User: How does a nanobody grip a surface that sets acidic side chains, which are costly to pull out of water, beside a hydrophobic patch? The target is a DUF669 domain-containing protein from Dorea longicatena.

Target sequence: MLLQKLKAGIYTGKIKTYNTRRSNRTGLTYLNLTVTIKANGQKVDFQKSYCLDPGKNMDIIEIMEAVDGVDVDEEADFEKLYNHFFKVSIVYNKLGQPFIAELQVAEDFEVEEEDLF

Starting nanobody: QVKLEESGGGSVQAGGSLRLSCAASGHTSSYRYMGWFRQVPGKEREGVARINREYDIIWYADSVRDRFTISQDNAKNTVYLQMNSLKLEDTAIYYCTLFNSPGRMTAKRVDVWGQGTQVTVSS

Predicted starting complex, target first:
């Protein structure tokens, strides 16, 4: 637990784990990510979910194209997410709760040695 | 149905500044991002900067980082590009864009293009 409030901003992150799960309520399938960032010398975990169903999966297709290469289709290999660092944009909602607004594969030049963990 | 209108282009000497504006009209609420692309004749359009319309999260191309500043006025559905310390290589047609893709700025992921405004930097 952070002793100080996390600042909104862009952090370097890694995927800690993932699962896929079908929502009983909607019938849609989601990729659920646990994303770890390093903030103030401490690791903090956030959740980020992406719909996998055709027509609703543009965001994860874009991520997997960056991770896996051109033409990722329905056979994406999510294990490859572990091989990359991410730019993790943290913002606050109206209730004052922090969440991931954007997740993008980081380029090598965007990762500082001090952000490594 | 959705229209983008750029303004503020023109000619300037190297080291000078210009400010581009782009106003969006129509049903724009489904597009998460506004941004700028540019095109040098004979080359492909390249992303310059974009802003997340809801959260103000900004991205810049490396070639313009620290020289260009993107900003927005959500009440007017308008985005601005302040271009400082202009170089000859910044000469291009600049296009305002609307899109939903959160990743790399590529032309294929743009949903709406403006007509473009010419920026010319001379020595």
């Amino acid at each position: 637990m952070l002793l100080q409030k996390l600042k909104a901003g862009i952090y370097t992150g890694k995927i800690k784990t993932y699962n896929t799960r079908r929502s009983n309520r909607t019938g849609l399938t989601y990729l659920n990510l646990t994303v770890t960032i390093k903030a103030n010398g401490q690791k903090v975990d956030f959740q980020k979910s992406y719909c996998l169903d055709p027509g609703k999966n543009m965001d994860i297709i874009e991520i997997m194209e960056a991770v896996d290469g051109v033409d990722v289709d329905e056979e994406a290999d999510f294990e490859k997410l572990y091989n990359h660092f991410f730019k993790v944009s943290i913002v606050y909602n109206k209730l004052g709760q922090p969440f991931i607004a954007e997740l993008q594969v980081a380029e090598d030049f965007e990762v500082e040695e001090e952000d490594l963990f | 149905q959705v229209k983008l209108e750029e303004s503020g282009g023109g000619s300037v000497q190297a080291g000078g500044s210009l400010r581009l504006s782009c106003a969006a009209s129509g049903h724009t609420s489904s597009y998460r991002y506004m941004g700028w692309f540019r095109q040098v004749p004979g080359k492909e359009r390249e992303g310059v900067a974009r802003i997340n319309r809801e959260y103000d999260i900004i991205w810049y191309a490396d070639s313009v980082r620290d020289r260009f500043t993107i900003s927005q006025d959500n009440a007017k559905n308008t985005v601005y590009l302040q271009m400082n310390s202009l170089k000859l290589e910044d000469t291009a047609i600049y296009y305002c864009t609307l899109f939903n893709s959160p990743g790399r700025m590529t032309a294929k992921r743009v949903d709406v293009w403006g007509q473009g405004t010419q920026v010319t930097v001379s020595s």

Advisor: The starting binder meets the target's helical D59, E62 and E65 with R32 and CDR3. Its Y33, R50 and N52 surround target E102 on a strand, while its Y55 covers the hydrophobic patch. All structures and binding effects here are computed predictions, not experimental findings.

Numbering runs sequentially along each chain, without an antibody scheme. Each trial is compared with the parent, the best design so far.

User: What does P102A do in the binder's CDR3?

Advisor: P102A improves the modelled interface and is carried forward. Alanine gives up proline's packing against target D59 and E62 but keeps the backbone hydrogen bond to target Q104. No new contact explains the gain, though removing the ring may let the loop settle more comfortably.

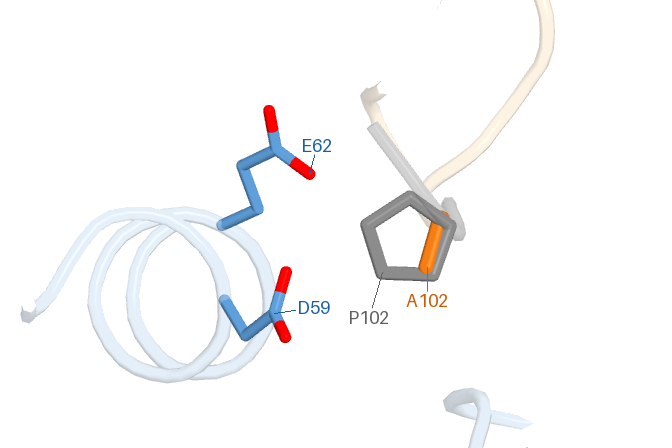
P102A near target D59 and E62, with the old side chain gray, the new one orange and target residues blue. These views use one predicted model apiece and draw its polar contacts as dashes; the text goes by what most predictions agree on, which may be fewer bonds.

User: And R32K, in CDR1?

Advisor: R32K comes out far behind in the prediction. Lysine preserves the salt bridge to target D59, but binder Y55 loses contact with target A101. Arginine's broader charged group may position the binder better, although the contacts hardly explain so large a penalty.

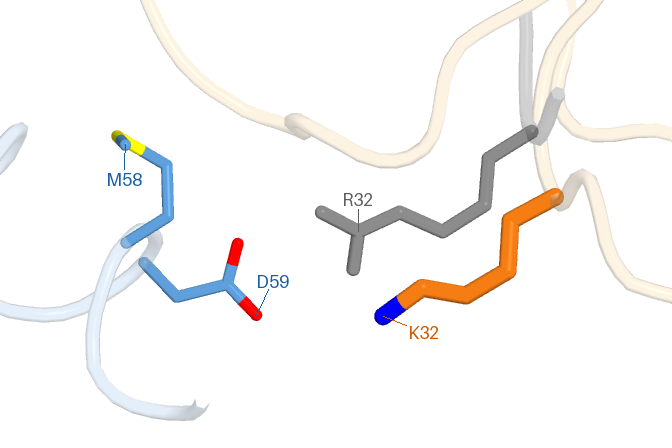
R32K beside target M58 and D59.

User: What about S101D in CDR3?

Advisor: S101D is predicted to be very harmful. Serine hydrogen-bonds to target E62, whereas the variant cannot be placed reliably. Aspartate probably brings a repelling negative charge up to the acidic helix.

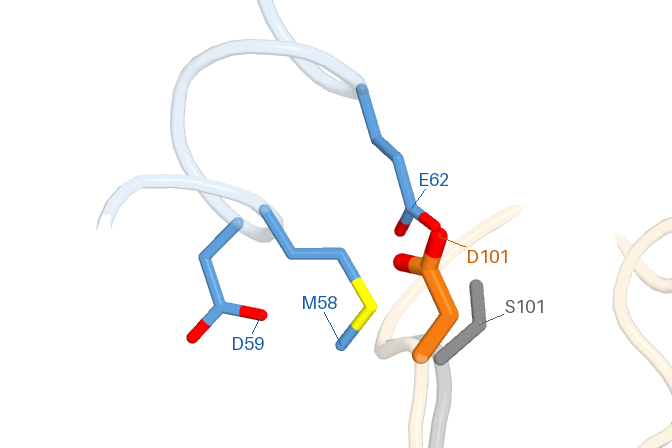
S101D laid onto the parent's pose, with target M58, D59 and E62.

User: How does R50H fare in CDR2?

Advisor: The modelled interface deteriorates sharply with R50H. The parent's arginine forms a salt bridge with target E102, and no dependable binding arrangement emerges with histidine. Shorter and mostly neutral, it is unlikely to supply either the reach or the charge.

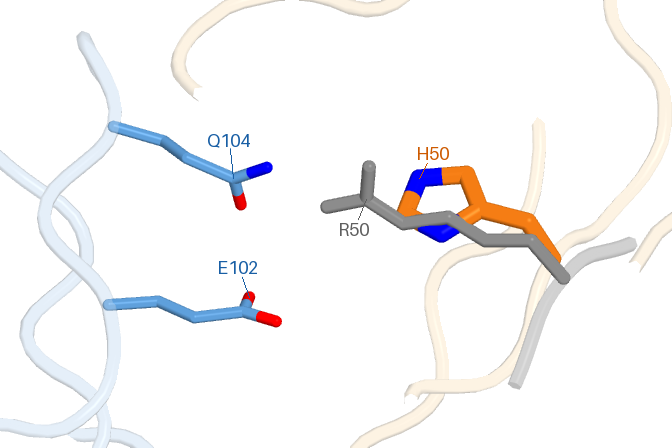
R50H with target E102 and Q104.

User: What happens with N52Y in the same loop?

Advisor: N52Y falls far behind in the prediction. Asparagine donates a hydrogen bond to target E102; with tyrosine, the binder's placement becomes uncertain. The ring may be too bulky for the cluster around that glutamate.

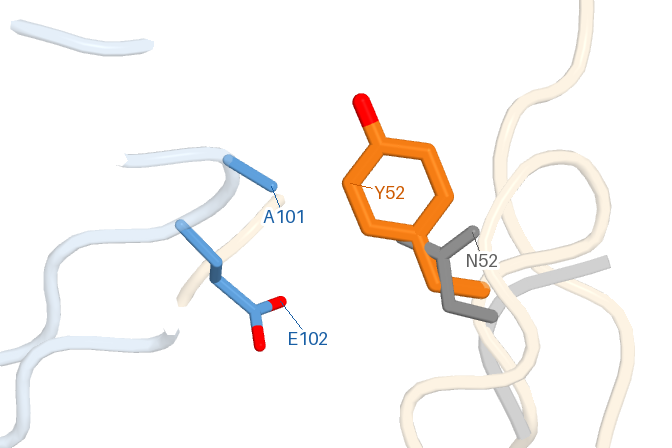
N52Y next to target A101 and E102.

User: What is the effect of R109T in CDR3?

Advisor: R109T is predicted to be strongly harmful. Arginine lies against target E62 and forms salt bridges with both E62 and E65, while threonine only grazes target M58. A new backbone hydrogen bond from binder A102 to target D59 apparently cannot make up for the lost charge pairing.

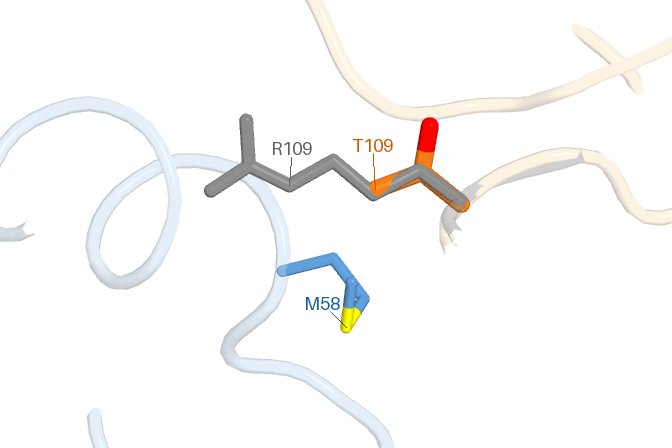
R109T near target M58, with the parent laid onto the new pose.

User: And the CDR2 replacement I57V?

Advisor: I57V comes out behind in the prediction. Valine still touches target S89 and E102, and binder A102 gains a backbone hydrogen bond to target E62. These contacts do not explain the decline, but a side chain one carbon smaller may fill the space less well.

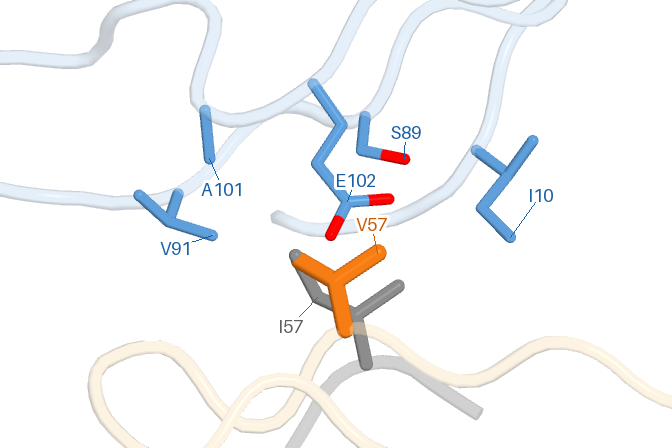
I57V among target I10, S89, V91, A101 and E102.

User: What does N52M do?

Advisor: With N52M, the modelled interface deteriorates. Methionine rests against target E102 without asparagine's hydrogen bond. Elsewhere, binder R50 gains a hydrogen bond to target Q104, and binder R65 contacts target F109 and pairs with target E110. Together with the tyrosine trial, a decline despite these gains suggests that this position suits a compact polar group.

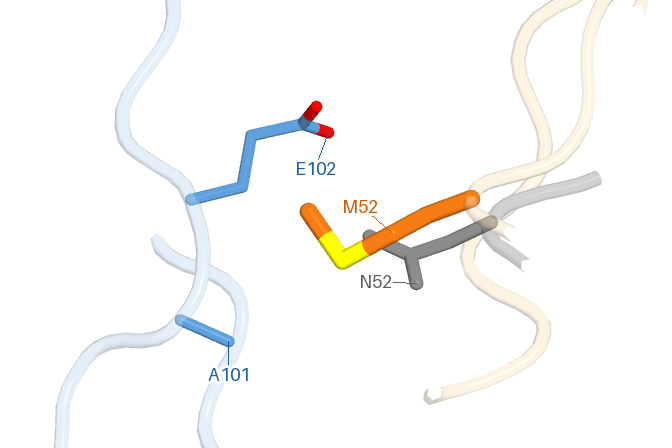
N52M beside target A101 and E102.

User: How about R109M?

Advisor: R109M lands far behind in the prediction. Methionine packs against target M58 and E62 but cannot form salt bridges. The binder shifts: its A102 gains a backbone hydrogen bond to target D59 and contact with target E102, while its Y55 leaves target A101. Both a short and a long neutral residue do poorly here, which points to charge as the missing property.

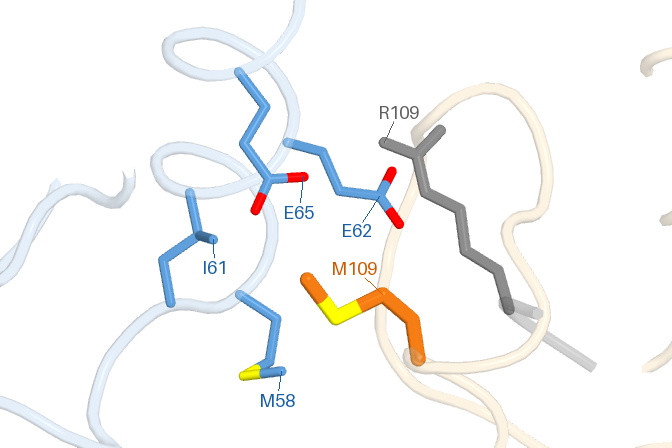
R109M with target M58, I61, E62 and E65.

User: What comes of Y55I in CDR2?

Advisor: Y55I is predicted to be very harmful. Tyrosine spreads over target V91, F99 and A101, but the isoleucine variant has no trustworthy docked position. Hydrophobicity alone seems insufficient, perhaps because a branched chain cannot cover the patch as a flat ring does.

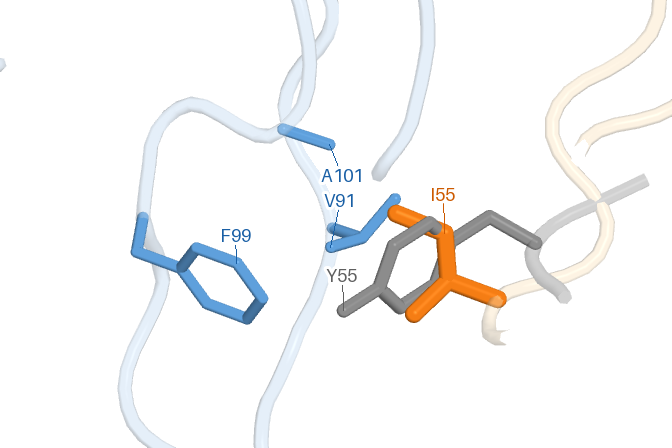
Y55I at target V91, F99 and A101.

User: And Y55W?

Advisor: Y55W comes out behind in the prediction, though by less than isoleucine. Tryptophan keeps the contacts with target V91, F99 and A101, so they leave the loss unexplained. An aromatic face appears useful, with tyrosine's size or hydroxyl possibly fitting better.

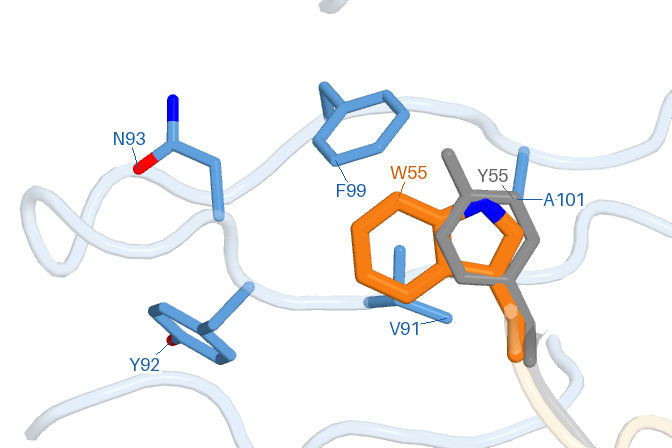
Y55W among target V91, Y92, N93, F99 and A101.

User: What does S101G change?

Advisor: S101G is predicted to be helpful, and it joins P102A in the parent. Serine's hydrogen bond to target E62 disappears, and glycine only brushes target D59 and E62. Around it, binder A102 switches its backbone hydrogen bond from target Q104 to E62 and packs against that glutamate, while binder R50 gains a hydrogen bond to target Q104. Binder R109 gives up its packing and salt bridge with target E62. Glycine may free the loop to engage this acid through its backbone.

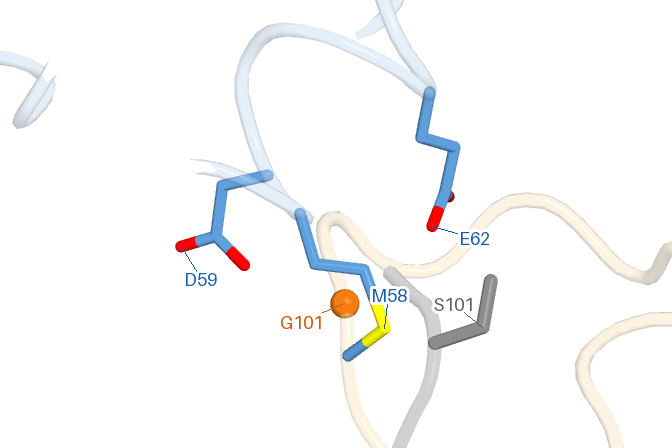
S101G near target M58, D59 and E62.

User: How does G103Y, also in CDR3, compare with that parent?

Advisor: G103Y makes the modelled interface deteriorate greatly. Tyrosine keeps glycine's backbone hydrogen bonds to target E62 and Q104 and adds packing with target E62, I63, A66 and Q104. Binder R109 also gains contact with target M58 and E62. However, binder A102 loses its packing against target E62 and I63, and binder R104 loses its backbone hydrogen bond to target E62. The ring seems to make its contacts at its neighbours' expense.

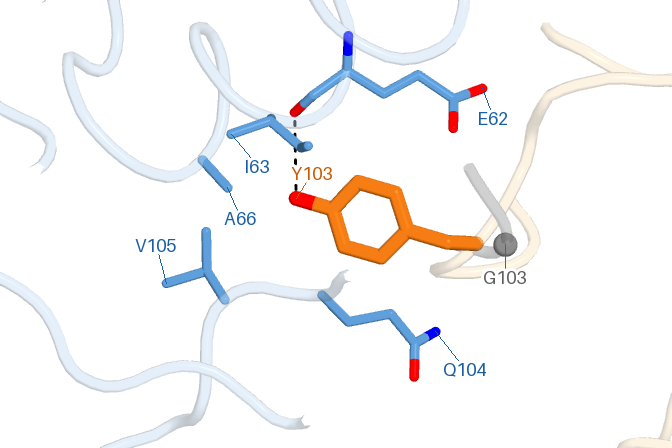
G103Y with target E62, I63, A66, Q104 and V105.

User: What about Y33H in CDR1?

Advisor: Y33H is predicted to be harmful. Tyrosine both hydrogen-bonds to target E102 and lies against it, whereas histidine scarcely reaches it. Binder A102 also loses contact with target I63. The smaller ring probably cannot span the distance that tyrosine's hydroxyl does.

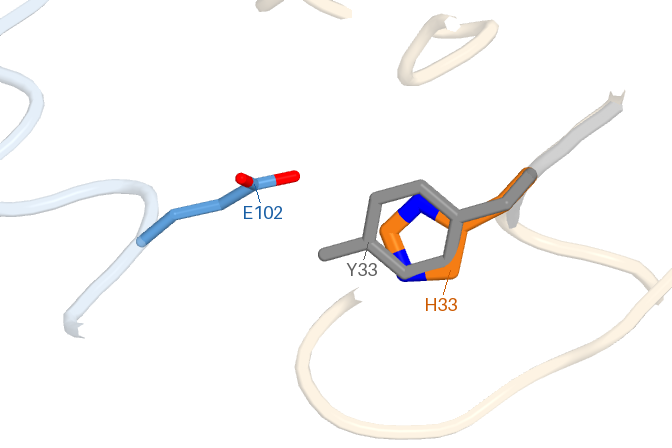
Y33H beside target E102.

User: And G101W?

Advisor: In the prediction, G101W finishes far behind. Glycine's light touch on target D59 and E62 gives way to a complex with no reliable geometry. Given the serine and aspartate results, this position likely needs flexibility and has little room for a side chain.

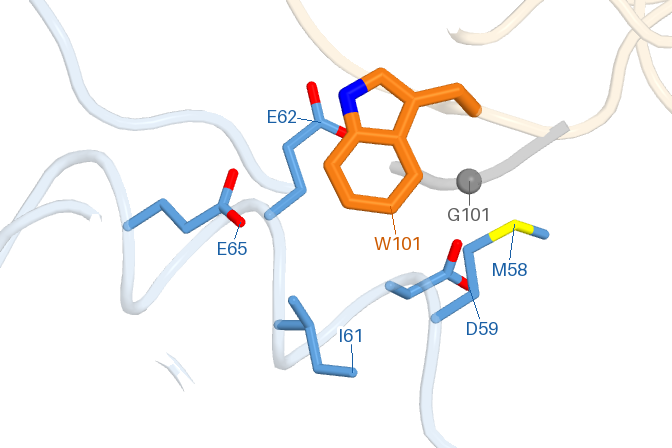
G101W near target M58, D59, I61, E62 and E65.

User: What does R104K do in CDR3?

Advisor: The modelled interface deteriorates severely with R104K. Arginine packs against target E62 and A66 and makes a backbone hydrogen bond to E62; lysine holds no consistent contact. Binder A102 loses its packing with target E62 and I63, although it takes over from binder G103 in bonding to target Q104, and binder R109 regains contact with target E62. Since the charge is unchanged, arginine's shape may be what seats the loop.

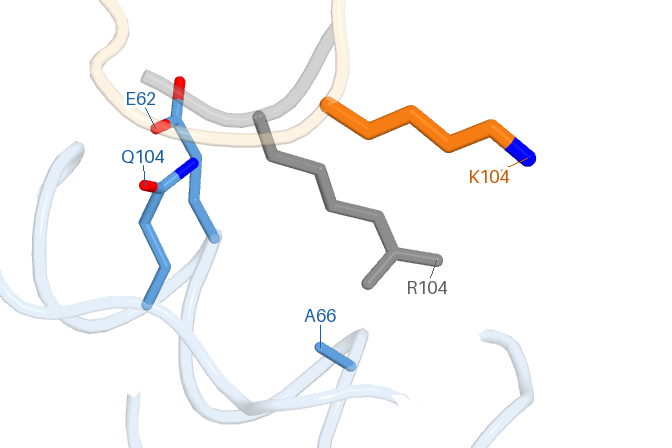
R104K with target E62, A66 and Q104.

User: How does G103S turn out?

Advisor: G103S is predicted to be highly harmful. The backbone hydrogen bonds to target E62 and Q104 remain, and serine adds packing against the latter. Yet binder A102 loses contact with target I63, and binder R104 no longer packs against target E62. As with tyrosine, the neighbours suffer, suggesting that even a small side chain disturbs this turn.

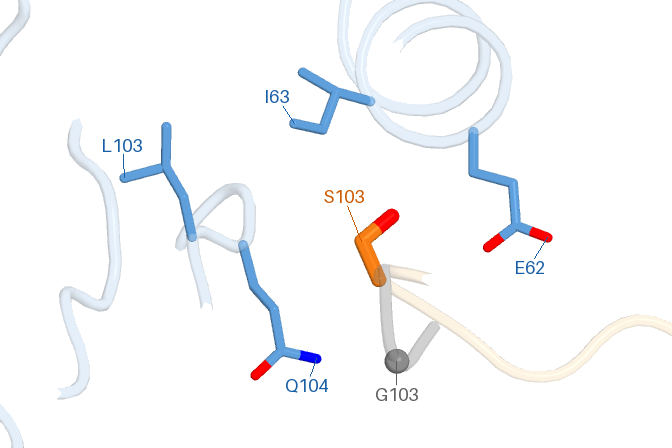
G103S among target E62, I63, L103 and Q104.

User: What happens with I57G?

Advisor: I57G comes out far behind in the prediction. The side chain that rests on target S89 and E102 is gone, and the binder's position becomes doubtful. The penalty grows from valine to glycine, consistent with a need for nonpolar bulk.

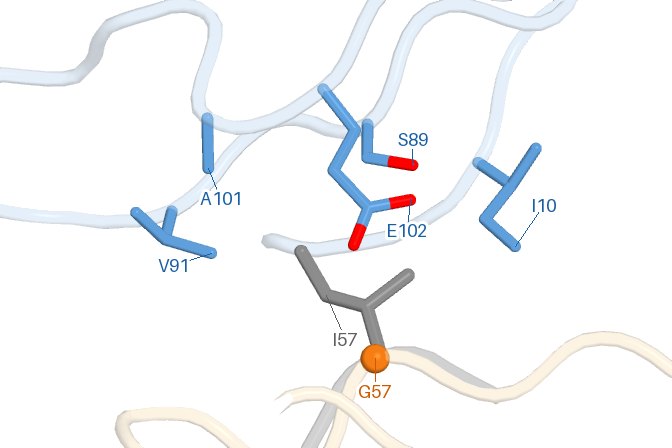
I57G laid onto the parent's pose, with target I10, S89, V91, A101 and E102.

User: Which design is best overall?

Advisor: The S101G/P102A nanobody comes out far ahead of the start in the prediction, with a confidently modelled interface.

Final sequence: QVKLEESGGGSVQAGGSLRLSCAASGHTSSYRYMGWFRQVPGKEREGVARINREYDIIWYADSVRDRFTISQDNAKNTVYLQMNSLKLEDTAIYYCTLFNGAGRMTAKRVDVWGQGTQVTVSS

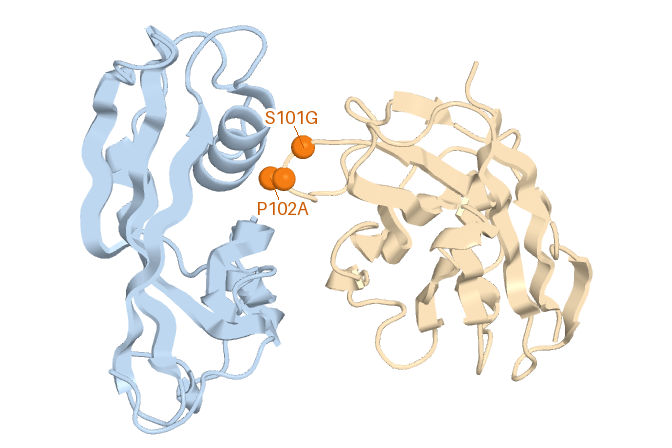
The final complex, with the target pale blue, the binder pale orange and the S101G/P102A replacements as orange spheres.

User: What does this target want from a binder?

Advisor: On the target's strands, the predictions favor surrounding E102 with the binder's long, positive R50 and its hydrogen-bond donors Y33 and N52. Alongside, they favor isoleucine's bulk at binder position 57 and a tyrosine at 55 over target V91, F99 and A101.

On the acidic helix, they favor small residues at binder positions 101 to 103, glycine, alanine and glycine, followed by R104. This lets the backbone of binder residues 102 to 104 hydrogen-bond to target E62. Positive side chains flank that grip, with binder R32 pairing with target D59, and binder R109 and the untested K108 with target E65.

The predictions argue against bulk or negative charge at binder position 101, a side chain at 103, neutral replacements for R50 or R109, and trimming I57. They also disfavor lysine in place of binder R32 or R104, so matching the charge appears to be insufficient unless the shape fits too.